The target is a bacterial UPF0175 family protein.

Target sequence: MTLTVDYPPHLPDAMHLNREEFEREARLALAAKFFETGRLSSGLAARLAGMERVEFLNRLAQFQVSPMNMPPEELETDLENA

Starting antibody Fv, numbered sequentially along each chain: VH: QVQLQQSDAELVKPGASVKISCKASGYTFTGNNMHWAKQKPEQGLEWIGYIKPYNGNAKYNEKFKGKATLTADKSSSTAYMQLNSLTSEDSAVYFCKRQPGDHWGQGTTLTVSS VL: DIQMTQSPASLSVSVGETVTITCRASENVLLFLAWYQQKQGKSPQLLVYAASSLADGVPSRFSGSGSGTQYSLKINSLQSEDFGSYYCQHQFKVPATFGGGTRLEIK

The two are predicted to dock like this:
């Protein structure tokens, strides 16, 4: 399934990004917010962001979102597999 | 625009309970998580825990389990922290802080005195 | 728990000097590190998040750096409004521990 978002062409420039950077940042921001609020698990949010779970978790600092937002069971599994 | 208004200072006796409120305005309350911190006079900051208003789930510093209980009321956009079995060690300023960003409540001073 | 060792505990310096405050974490916190400034009687204010990203409105004389277990806050050309207390905090896992603080005073 694809999510398509129309946006004014000037938005990437307003954020000092090219189009690809803007779209990647928007995708990651969307996933990070759903994870932070508890609407998505880290695994599902990582899939939404288009990356592996560990990479997703490592990218969250820029949004002030922490791995501590994971349910306790999920976090324990990640620590065992790291 | 974003504001976190905490309840007024409290003077209470040992053994009592207190409920500190943090009323949020200027944003969608369930769109952000609320953290709480303790600061004793002339001392550092101590992280207590946080709550996710969207689903009511909270996580705590183990040091404060049993001492603090975090709740959120969506209808009033207010987060609460209840502190039980108060002792003089609980005398401090308590802050709520919205995450992410730099939005703090003004602090609530709790004085526990016999 | 991840312990945050912040140093120095206090500093006495003059306006115009450059200051470095350090934080050592007992475990890797993967850049989940914030710095706060607190004026006496006020709430803390965010200076730096993600180890090196400046919060909105923070002057460029502040900079954060570090990775892994070692992080620093640098203040170039100190101004009179920069005196106060500074805290680091990791935000990697529960509990999100603060450092012990650094009091920055006028010499």
């Amino acid at each position: 399934m694809t999510l398509t978002v129309d946006y004014p062409p000037h938005l990437p420039d307003a954020m000092h990004l090219n189009r690809e950077e803007f779209e990647r940042e928007a995708r990651l921001a969307l996933a990070a917010k759903f994870f932070e609020t508890g609407r998505l698990s880290s695994g599902l949010a990582a899939r939404l962001a288009g990356m592996e779970r560990v990479e997703f978790l490592n990218r969250l600092a820029q949004f002030q979102v922490s791995p501590m937002n994971m349910p306790p069971e999920e976090l324990e599994t990640d620590l065992e597999n790291a | 625009q974003v504001q976190l208004q905490q309840s007024d200072a409290e003077l209470v006796k040992p053994g009592a309970s207190v409920k500190i409120s943090c009323k949020a305005s200027g944003y969608t309350f369930t769109g952000n998580n609320m953290h709480w911190a303790k600061q004793k006079p002339e001392q550092g900051l101590e992280w207590i825990g946080y709550i996710k208003p969207y689903n009511g789930n909270a996580k705590y510093n183990e040091k404060f389990k049993g001492k603090a209980t975090l709740t959120a009321d969506k209808s009033s956009s207010t987060a609460y922290m209840q502190l039980n079995s108060l002792t003089s060690e609980d005398s401090a300023v308590y802050f709520c802080k919205r995450q992410p960003g730099d939005h703090w409540g003004q602090g609530t001073t709790l004085t526990v005195s016999s | 728990d991840i312990q945050m060792t912040q140093s120095p505990a206090s500093l006495s310096v003059s306006v115009g000097e450059t200051v470095t405050i350090t934080c050592r974490a007992s475990e890797n916190v993967l850049l989940f590190l914030a710095w706060y400034q607190q004026k006496q009687g006020k709430s803390p204010q965010l200076l730096v998040y993600a180890a090196s990203s400046l919060a909105d409105g923070v002057p460029s004389r502040f900079s954060g750096s570090g990775s892994g277990t070692q992080y620093s806050l640098k203040i170039n050309s100190l101004q009179s409004e920069d005196f106060g207390s500074y805290y680091c905090q990791h935000q990697f896992k529960v509990p999100a521990t603060f450092g012990g603080g650094t009091r920055l005073e006028i010499k």

Every structure and binding effect described here is a computational prediction, not a measurement.

The first variant changes VH lysine 59 to isoleucine and VL alanine 50 to methionine. The lysine hydrogen-bonds to the target backbone at Met68 and Met70, and the alanine sits against target Ala61 and Gln62. The pair comes out far behind in the prediction, with no reliable binding arrangement. Lost hydrogen bonds or crowding by methionine could be responsible.

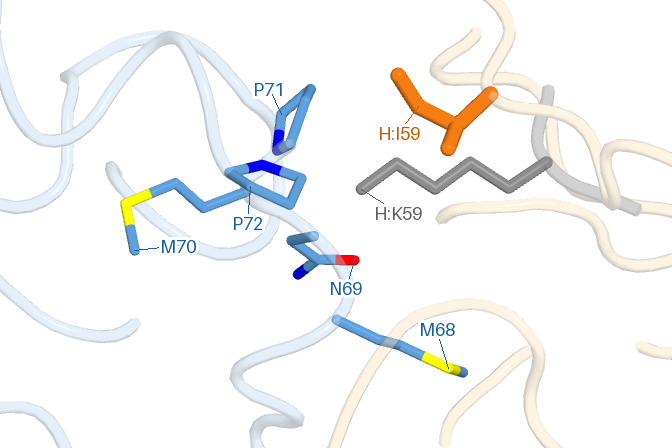
VH lysine 59 (gray) to isoleucine (orange), with target Met68, Asn69 and Met70 in blue. Here and below, any dashes link polar atoms that lie close in one sampled model; only those that persist from model to model count as bonds in the text.

Next come VH tyrosine 50 to glutamate and VL serine 53 to glycine. The tyrosine lies against target Met68 and hydrogen-bonds to its backbone and to Asn69, while the serine bonds to target Gln62. This is predicted to impair binding. Glutamate only grazes Asn69 and glycine makes no lasting contact. VH Asn33 and Lys52 also lose their bonds to Asn69, though the lysine finds the target's Glu36 backbone. The thinner hydrogen-bond network probably contributes.

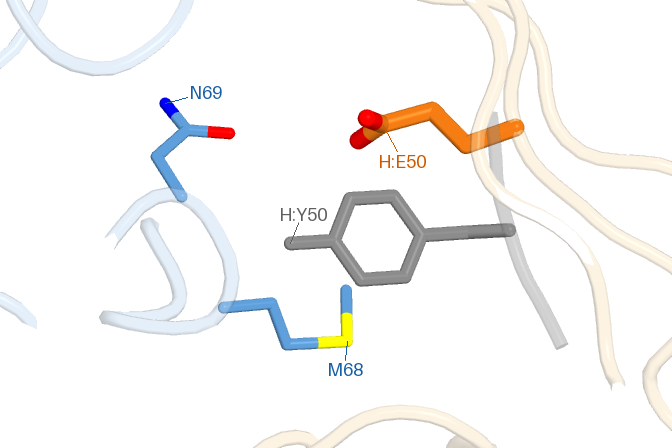
VH tyrosine 50 to glutamate, beside target Met68 and Asn69.

VH tyrosine 54 to lysine replaces a ring resting on target Arg39, while VL leucine 30 to threonine alters a residue brushing target Asn58. The predicted loss is large, and no dependable complex emerges. Lysine may repel the arginine, though its effect is not isolated.

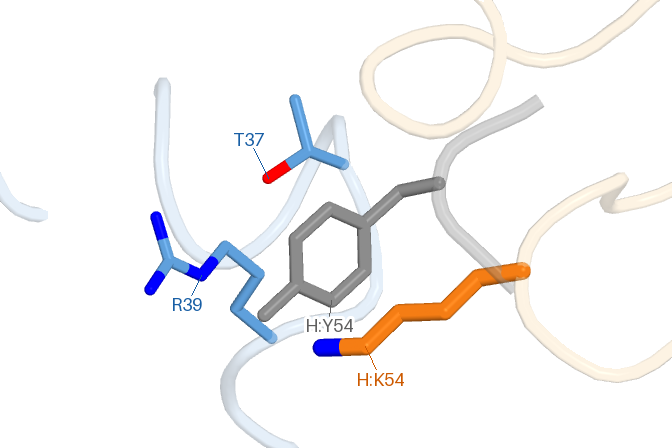
VH tyrosine 54 to lysine, near target Thr37 and Arg39.

Another variant combines VH asparagine 32 to aspartate with VH lysine 52 to asparagine. The original asparagine just reaches target Lys33, and the lysine lies along target Asn69, bonding to its backbone. Together they are expected to hurt badly. The model cannot place the antibody confidently, so the cause stays open, although both substitutions make these loops more negative.

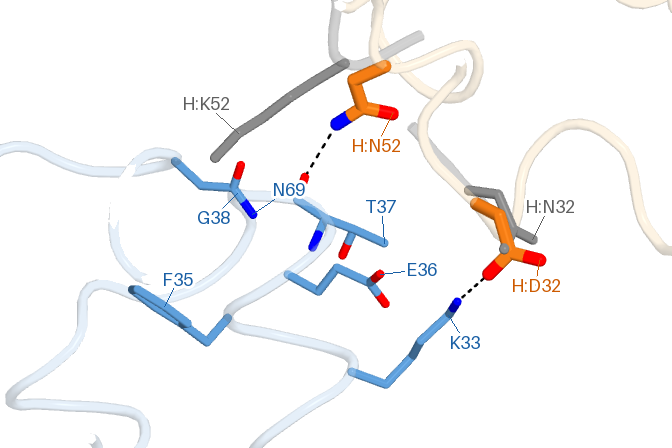
VH lysine 52 to asparagine and asparagine 32 to aspartate, with target Lys33, Glu36 and Asn69.

VH glycine 31 to leucine adds a side chain to a CDR-H1 residue whose backbone hydrogen-bonds to target Lys33. It comes out ahead in the prediction and joins the parent sequence. The same bond persists and no new contact explains the gain. Leucine may steady the loop, since it allows fewer backbone shapes than glycine.

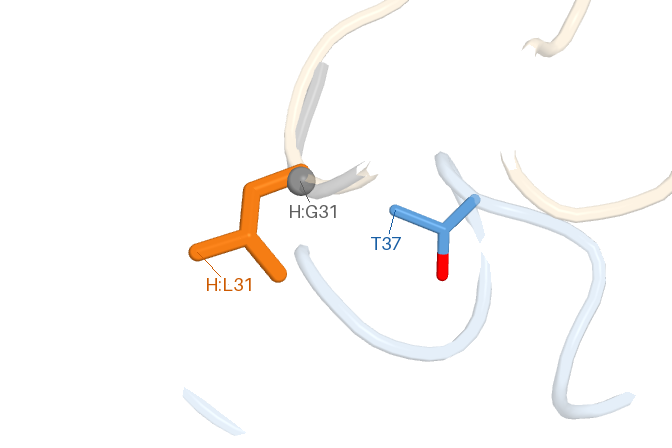
VH glycine 31 to leucine, near target Thr37.

In CDR-H3, VH glutamine 99 to serine shortens a residue that bonds to the backbone of target Gln64. The result is a predicted loss. Serine only skims target Glu36 and Gln64, apparently lacking the reach for that bond.

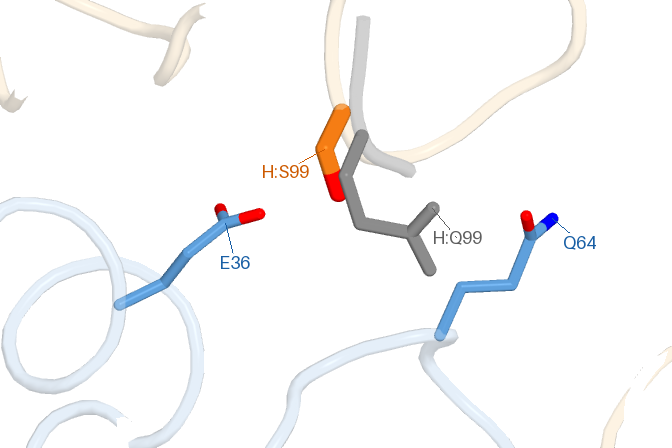
VH glutamine 99 to serine, with target Glu36 and Gln64.

VH asparagine 33 to tyrosine arrives with VL glutamine 91 to tryptophan. The asparagine bonds to target Asn69 and the Glu36 backbone, and the glutamine's backbone bonds to target Ser66. Predicted binding suffers heavily, and the complex is left uncertain. One or both rings may be too bulky for these polar sites.

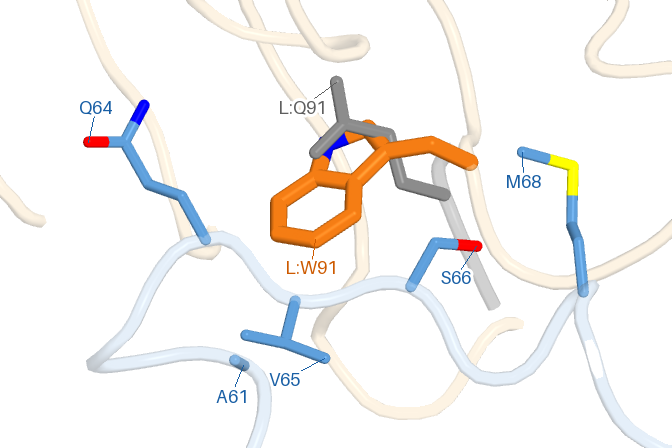
VL glutamine 91 to tryptophan, near target Gln64, Ser66 and Met68.

The next substitutions are VL leucine 30 to isoleucine and VL tyrosine 49 to isoleucine. In the current parent sequence, the leucine touches target Leu79 and the tyrosine covers target Gln62 and Gln64. This variant falls far behind in the prediction and has no trustworthy placement. Losing the broad aromatic face is one plausible cause.

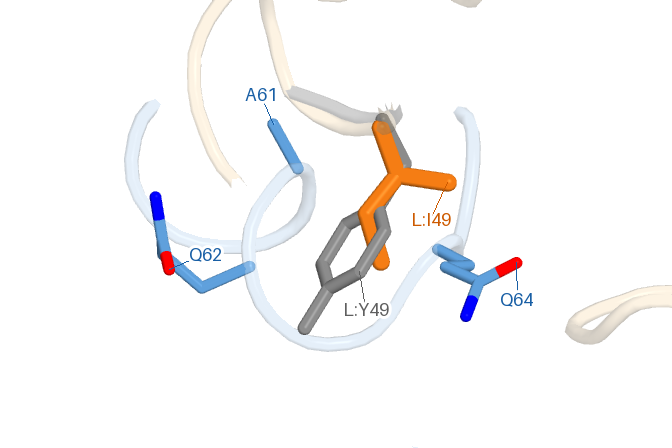
VL tyrosine 49 to isoleucine, overlaid on the parent's pose with target Ala61, Gln62 and Gln64.

VL valine 94 to isoleucine adds one carbon to a side chain resting against target Met68. It is expected to hurt. Isoleucine keeps that contact, but VH Tyr50 loses its bond to target Asn69. Both antibody residues touch the same methionine, so extra bulk may disturb their shared fit.

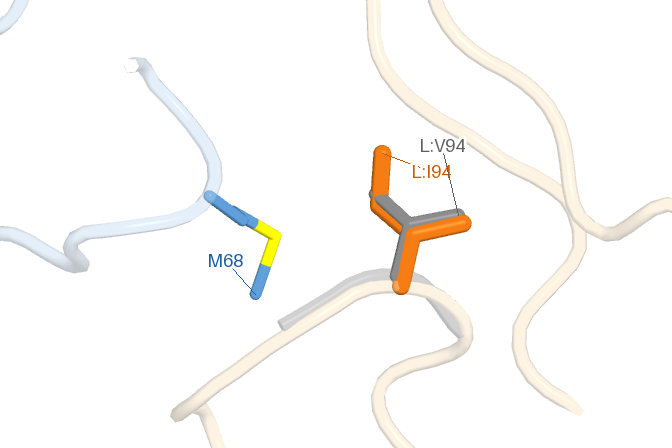
VL valine 94 to isoleucine, beside target Met68.

VH lysine 52 to isoleucine and VH glutamine 99 to asparagine replace residues that bond to the target backbone at Asn69 and Gln64, respectively. The combination is predicted to impair binding. Isoleucine settles against target Thr37, while asparagine merely grazes target Glu36. Bonds from VH Asn33 to target Asn69 and from the VL Phe92 backbone to target Ser66 also disappear. Like serine, asparagine may be too short for VH position 99.

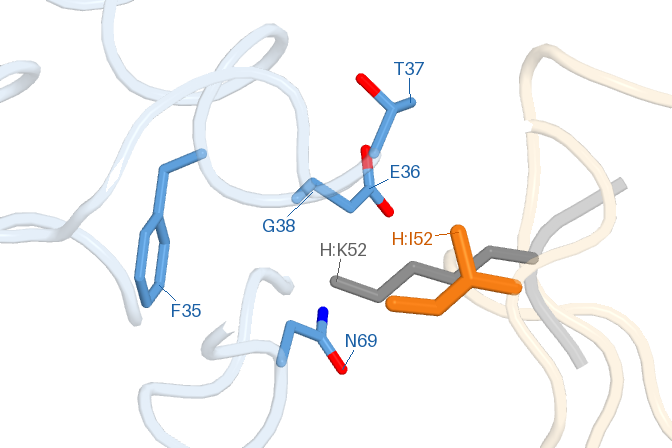
VH lysine 52 to isoleucine, with target Glu36, Thr37 and Asn69.

VH proline 100 to glycine removes a ring that leans on target Gln64. A large predicted loss follows, with no convincing bound structure. Proline probably supplies both a contact surface and the stiffness that positions its hydrogen-bonding neighbors.

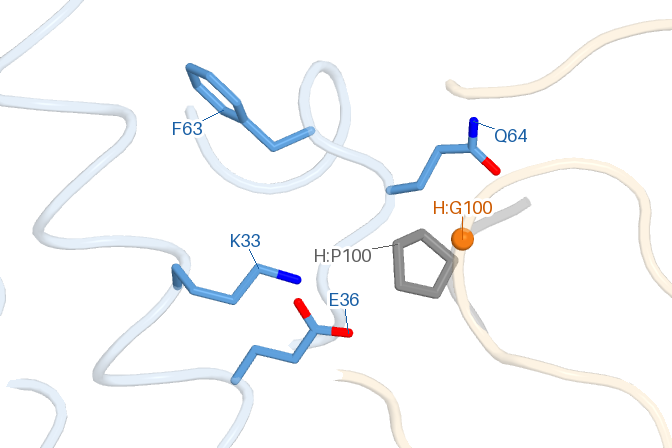
VH proline 100 to glycine, near target Glu36, Phe63 and Gln64.

VL glutamine 91 to aspartate puts a charge on a residue whose backbone bonds to target Ser66. It comes out behind in the prediction. Aspartate keeps the bond and nestles against Ser66, and VH Lys52 and Pro100 gain contacts, but VL Phe92 loses its own backbone bond to that serine. That loss, or the cost of partly burying a charge, may outweigh the additions.

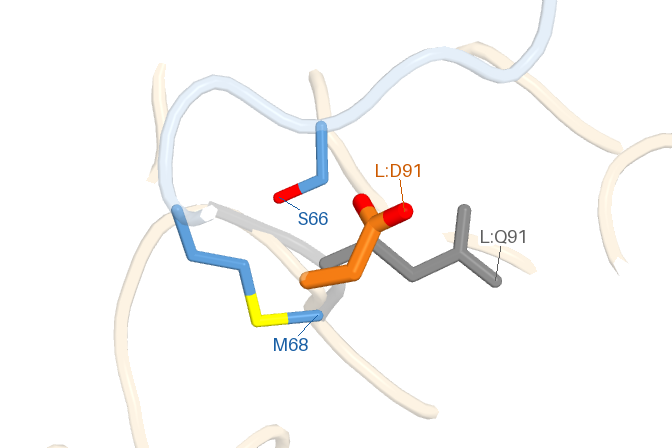
VL glutamine 91 to aspartate, with target Ser66 and Met68.

VH lysine 52 to isoleucine returns, now with VL phenylalanine 92 to leucine. The lysine engages target Asn69, while the phenylalanine touches target Pro67 and Leu79 and bonds through its backbone to Ser66. The pair is predicted to improve binding, and both enter the parent sequence. Isoleucine again meets target Thr37, and leucine keeps the phenylalanine's contacts. VH Asn33 loses its bond to Asn69, but VH Lys59 now lies against that target residue and bonds to its backbone. VL Lys93 also forms a salt bridge with target Glu76. The smaller leucine may let the interface settle, though neither substitution is tested alone.

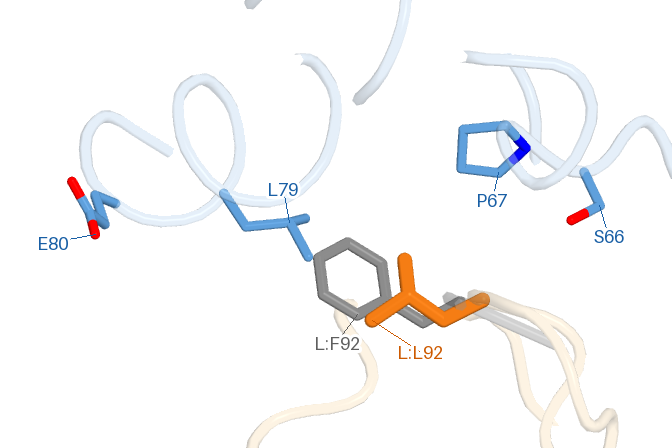
VL phenylalanine 92 to leucine, with target Ser66, Pro67 and Leu79.

VH methionine 34 to isoleucine alters a residue with no consistent target contact. The prediction is about level, and the parent sequence keeps methionine. Isoleucine also stays clear of the target, which likely explains the indifference.

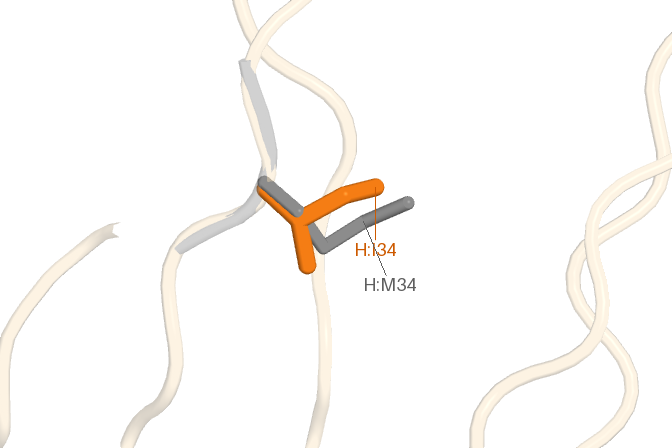
VH methionine 34 to isoleucine, with no target residue close enough to show.

VL phenylalanine 32 to threonine is paired with VL leucine 92 to tryptophan. The phenylalanine spans target Leu60, Ala61, Ser66 and Pro67, and the leucine meets target Pro67 and Leu79. The variant is expected to hurt severely, and its position on the target is unresolved. Threonine may leave a gap while tryptophan crowds the adjoining surface.

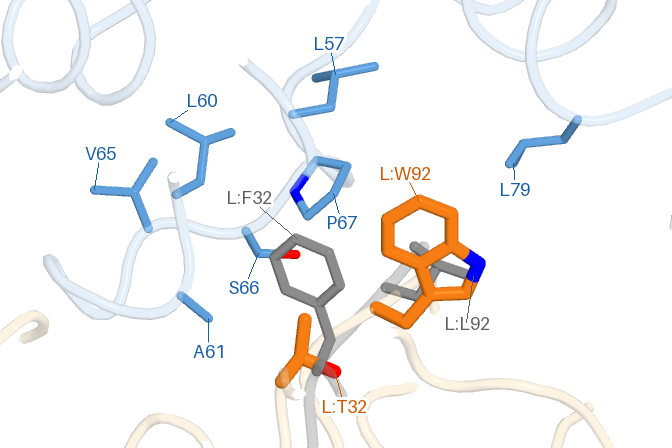
VL leucine 92 to tryptophan and phenylalanine 32 to threonine, with target Leu60, Ala61, Pro67 and Leu79.

VL tyrosine 49 to asparagine changes a framework residue lying against target Gln64. It lands far behind in the prediction. Asparagine still touches Gln64, but VH Gln99 loses its bond to that residue's backbone, while VH Tyr50 gains one to the backbone of target Asn69. The ring may help hold Gln64 in place for CDR-H3.

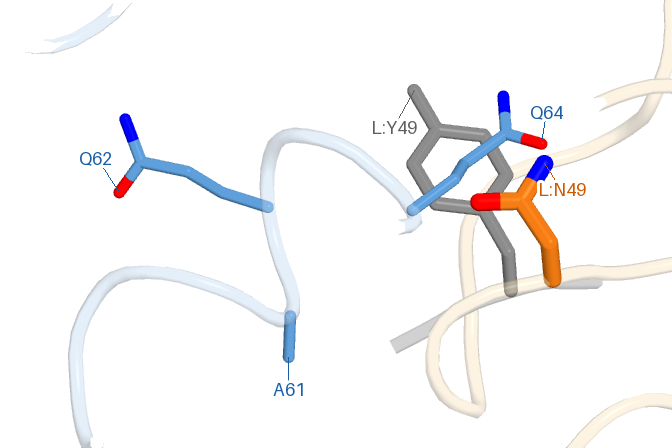
VL tyrosine 49 to asparagine, near target Ala61, Gln62 and Gln64.

VL leucine 92 to proline replaces a residue that touches target Pro67 and Leu79 and bonds through its backbone to target Ser66. The predicted loss is large, with no reliable complex to inspect. Proline lacks a backbone amide hydrogen and restricts loop shape, either of which could disrupt the Ser66 bond.

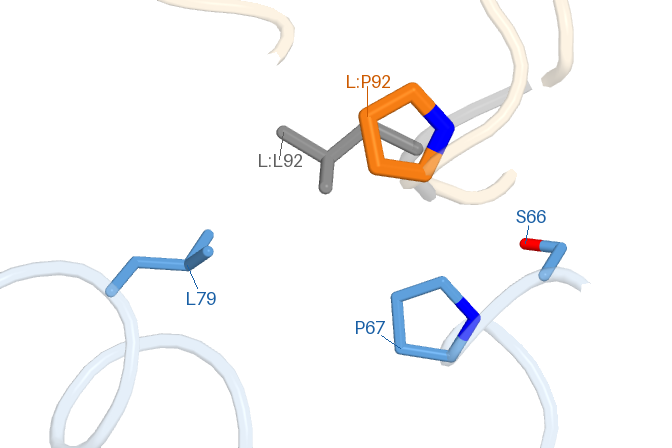
VL leucine 92 to proline, overlaid on the parent's pose with target Ser66, Pro67 and Leu79.

The best design carries VH glycine 31 to leucine, VH lysine 52 to isoleucine and VL phenylalanine 92 to leucine. It comes out far ahead of the start in the prediction, with a confidently modelled interface.

Final sequence: VH: QVQLQQSDAELVKPGASVKISCKASGYTFTLNNMHWAKQKPEQGLEWIGYIIPYNGNAKYNEKFKGKATLTADKSSSTAYMQLNSLTSEDSAVYFCKRQPGDHWGQGTTLTVSS VL: DIQMTQSPASLSVSVGETVTITCRASENVLLFLAWYQQKQGKSPQLLVYAASSLADGVPSRFSGSGSGTQYSLKINSLQSEDFGSYYCQHQLKVPATFGGGTRLEIK

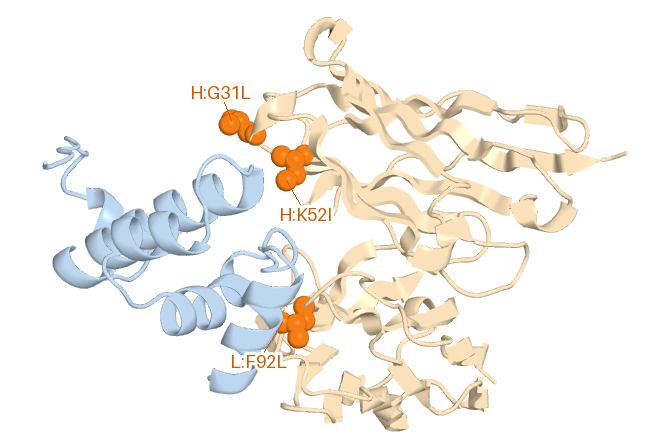
The final complex, with the target pale blue, the antibody pale orange and the substituted side chains as orange spheres.

Against this target, the predictions favor hydrogen bonds along its stretch from Gln64 to Met70. These come from long polar side chains at VH Gln99 and Lys59, from VH Tyr50, and from the backbones of VH Gly101, VL Gln91 and VL Leu92. Around them, the favored design keeps aromatic faces at VL Phe32, VL Tyr49 and VH Tyr54, a rigid VH Pro100, and a compact VL Val94 that joins VH Trp47 against target Met68. Leucine is preferred to glycine at VH 31, and the medium-sized hydrophobic residues VH Ile52 and VL Leu92 are favored as a pair.

The predictions argue against shortening VH 99, loosening VH 100, removing the ring at VL 49, enlarging VL 94, or placing aspartate at VL 91 or proline at VL 92. Tryptophan at VL 91 or 92 also looks risky, though that evidence comes only from paired substitutions.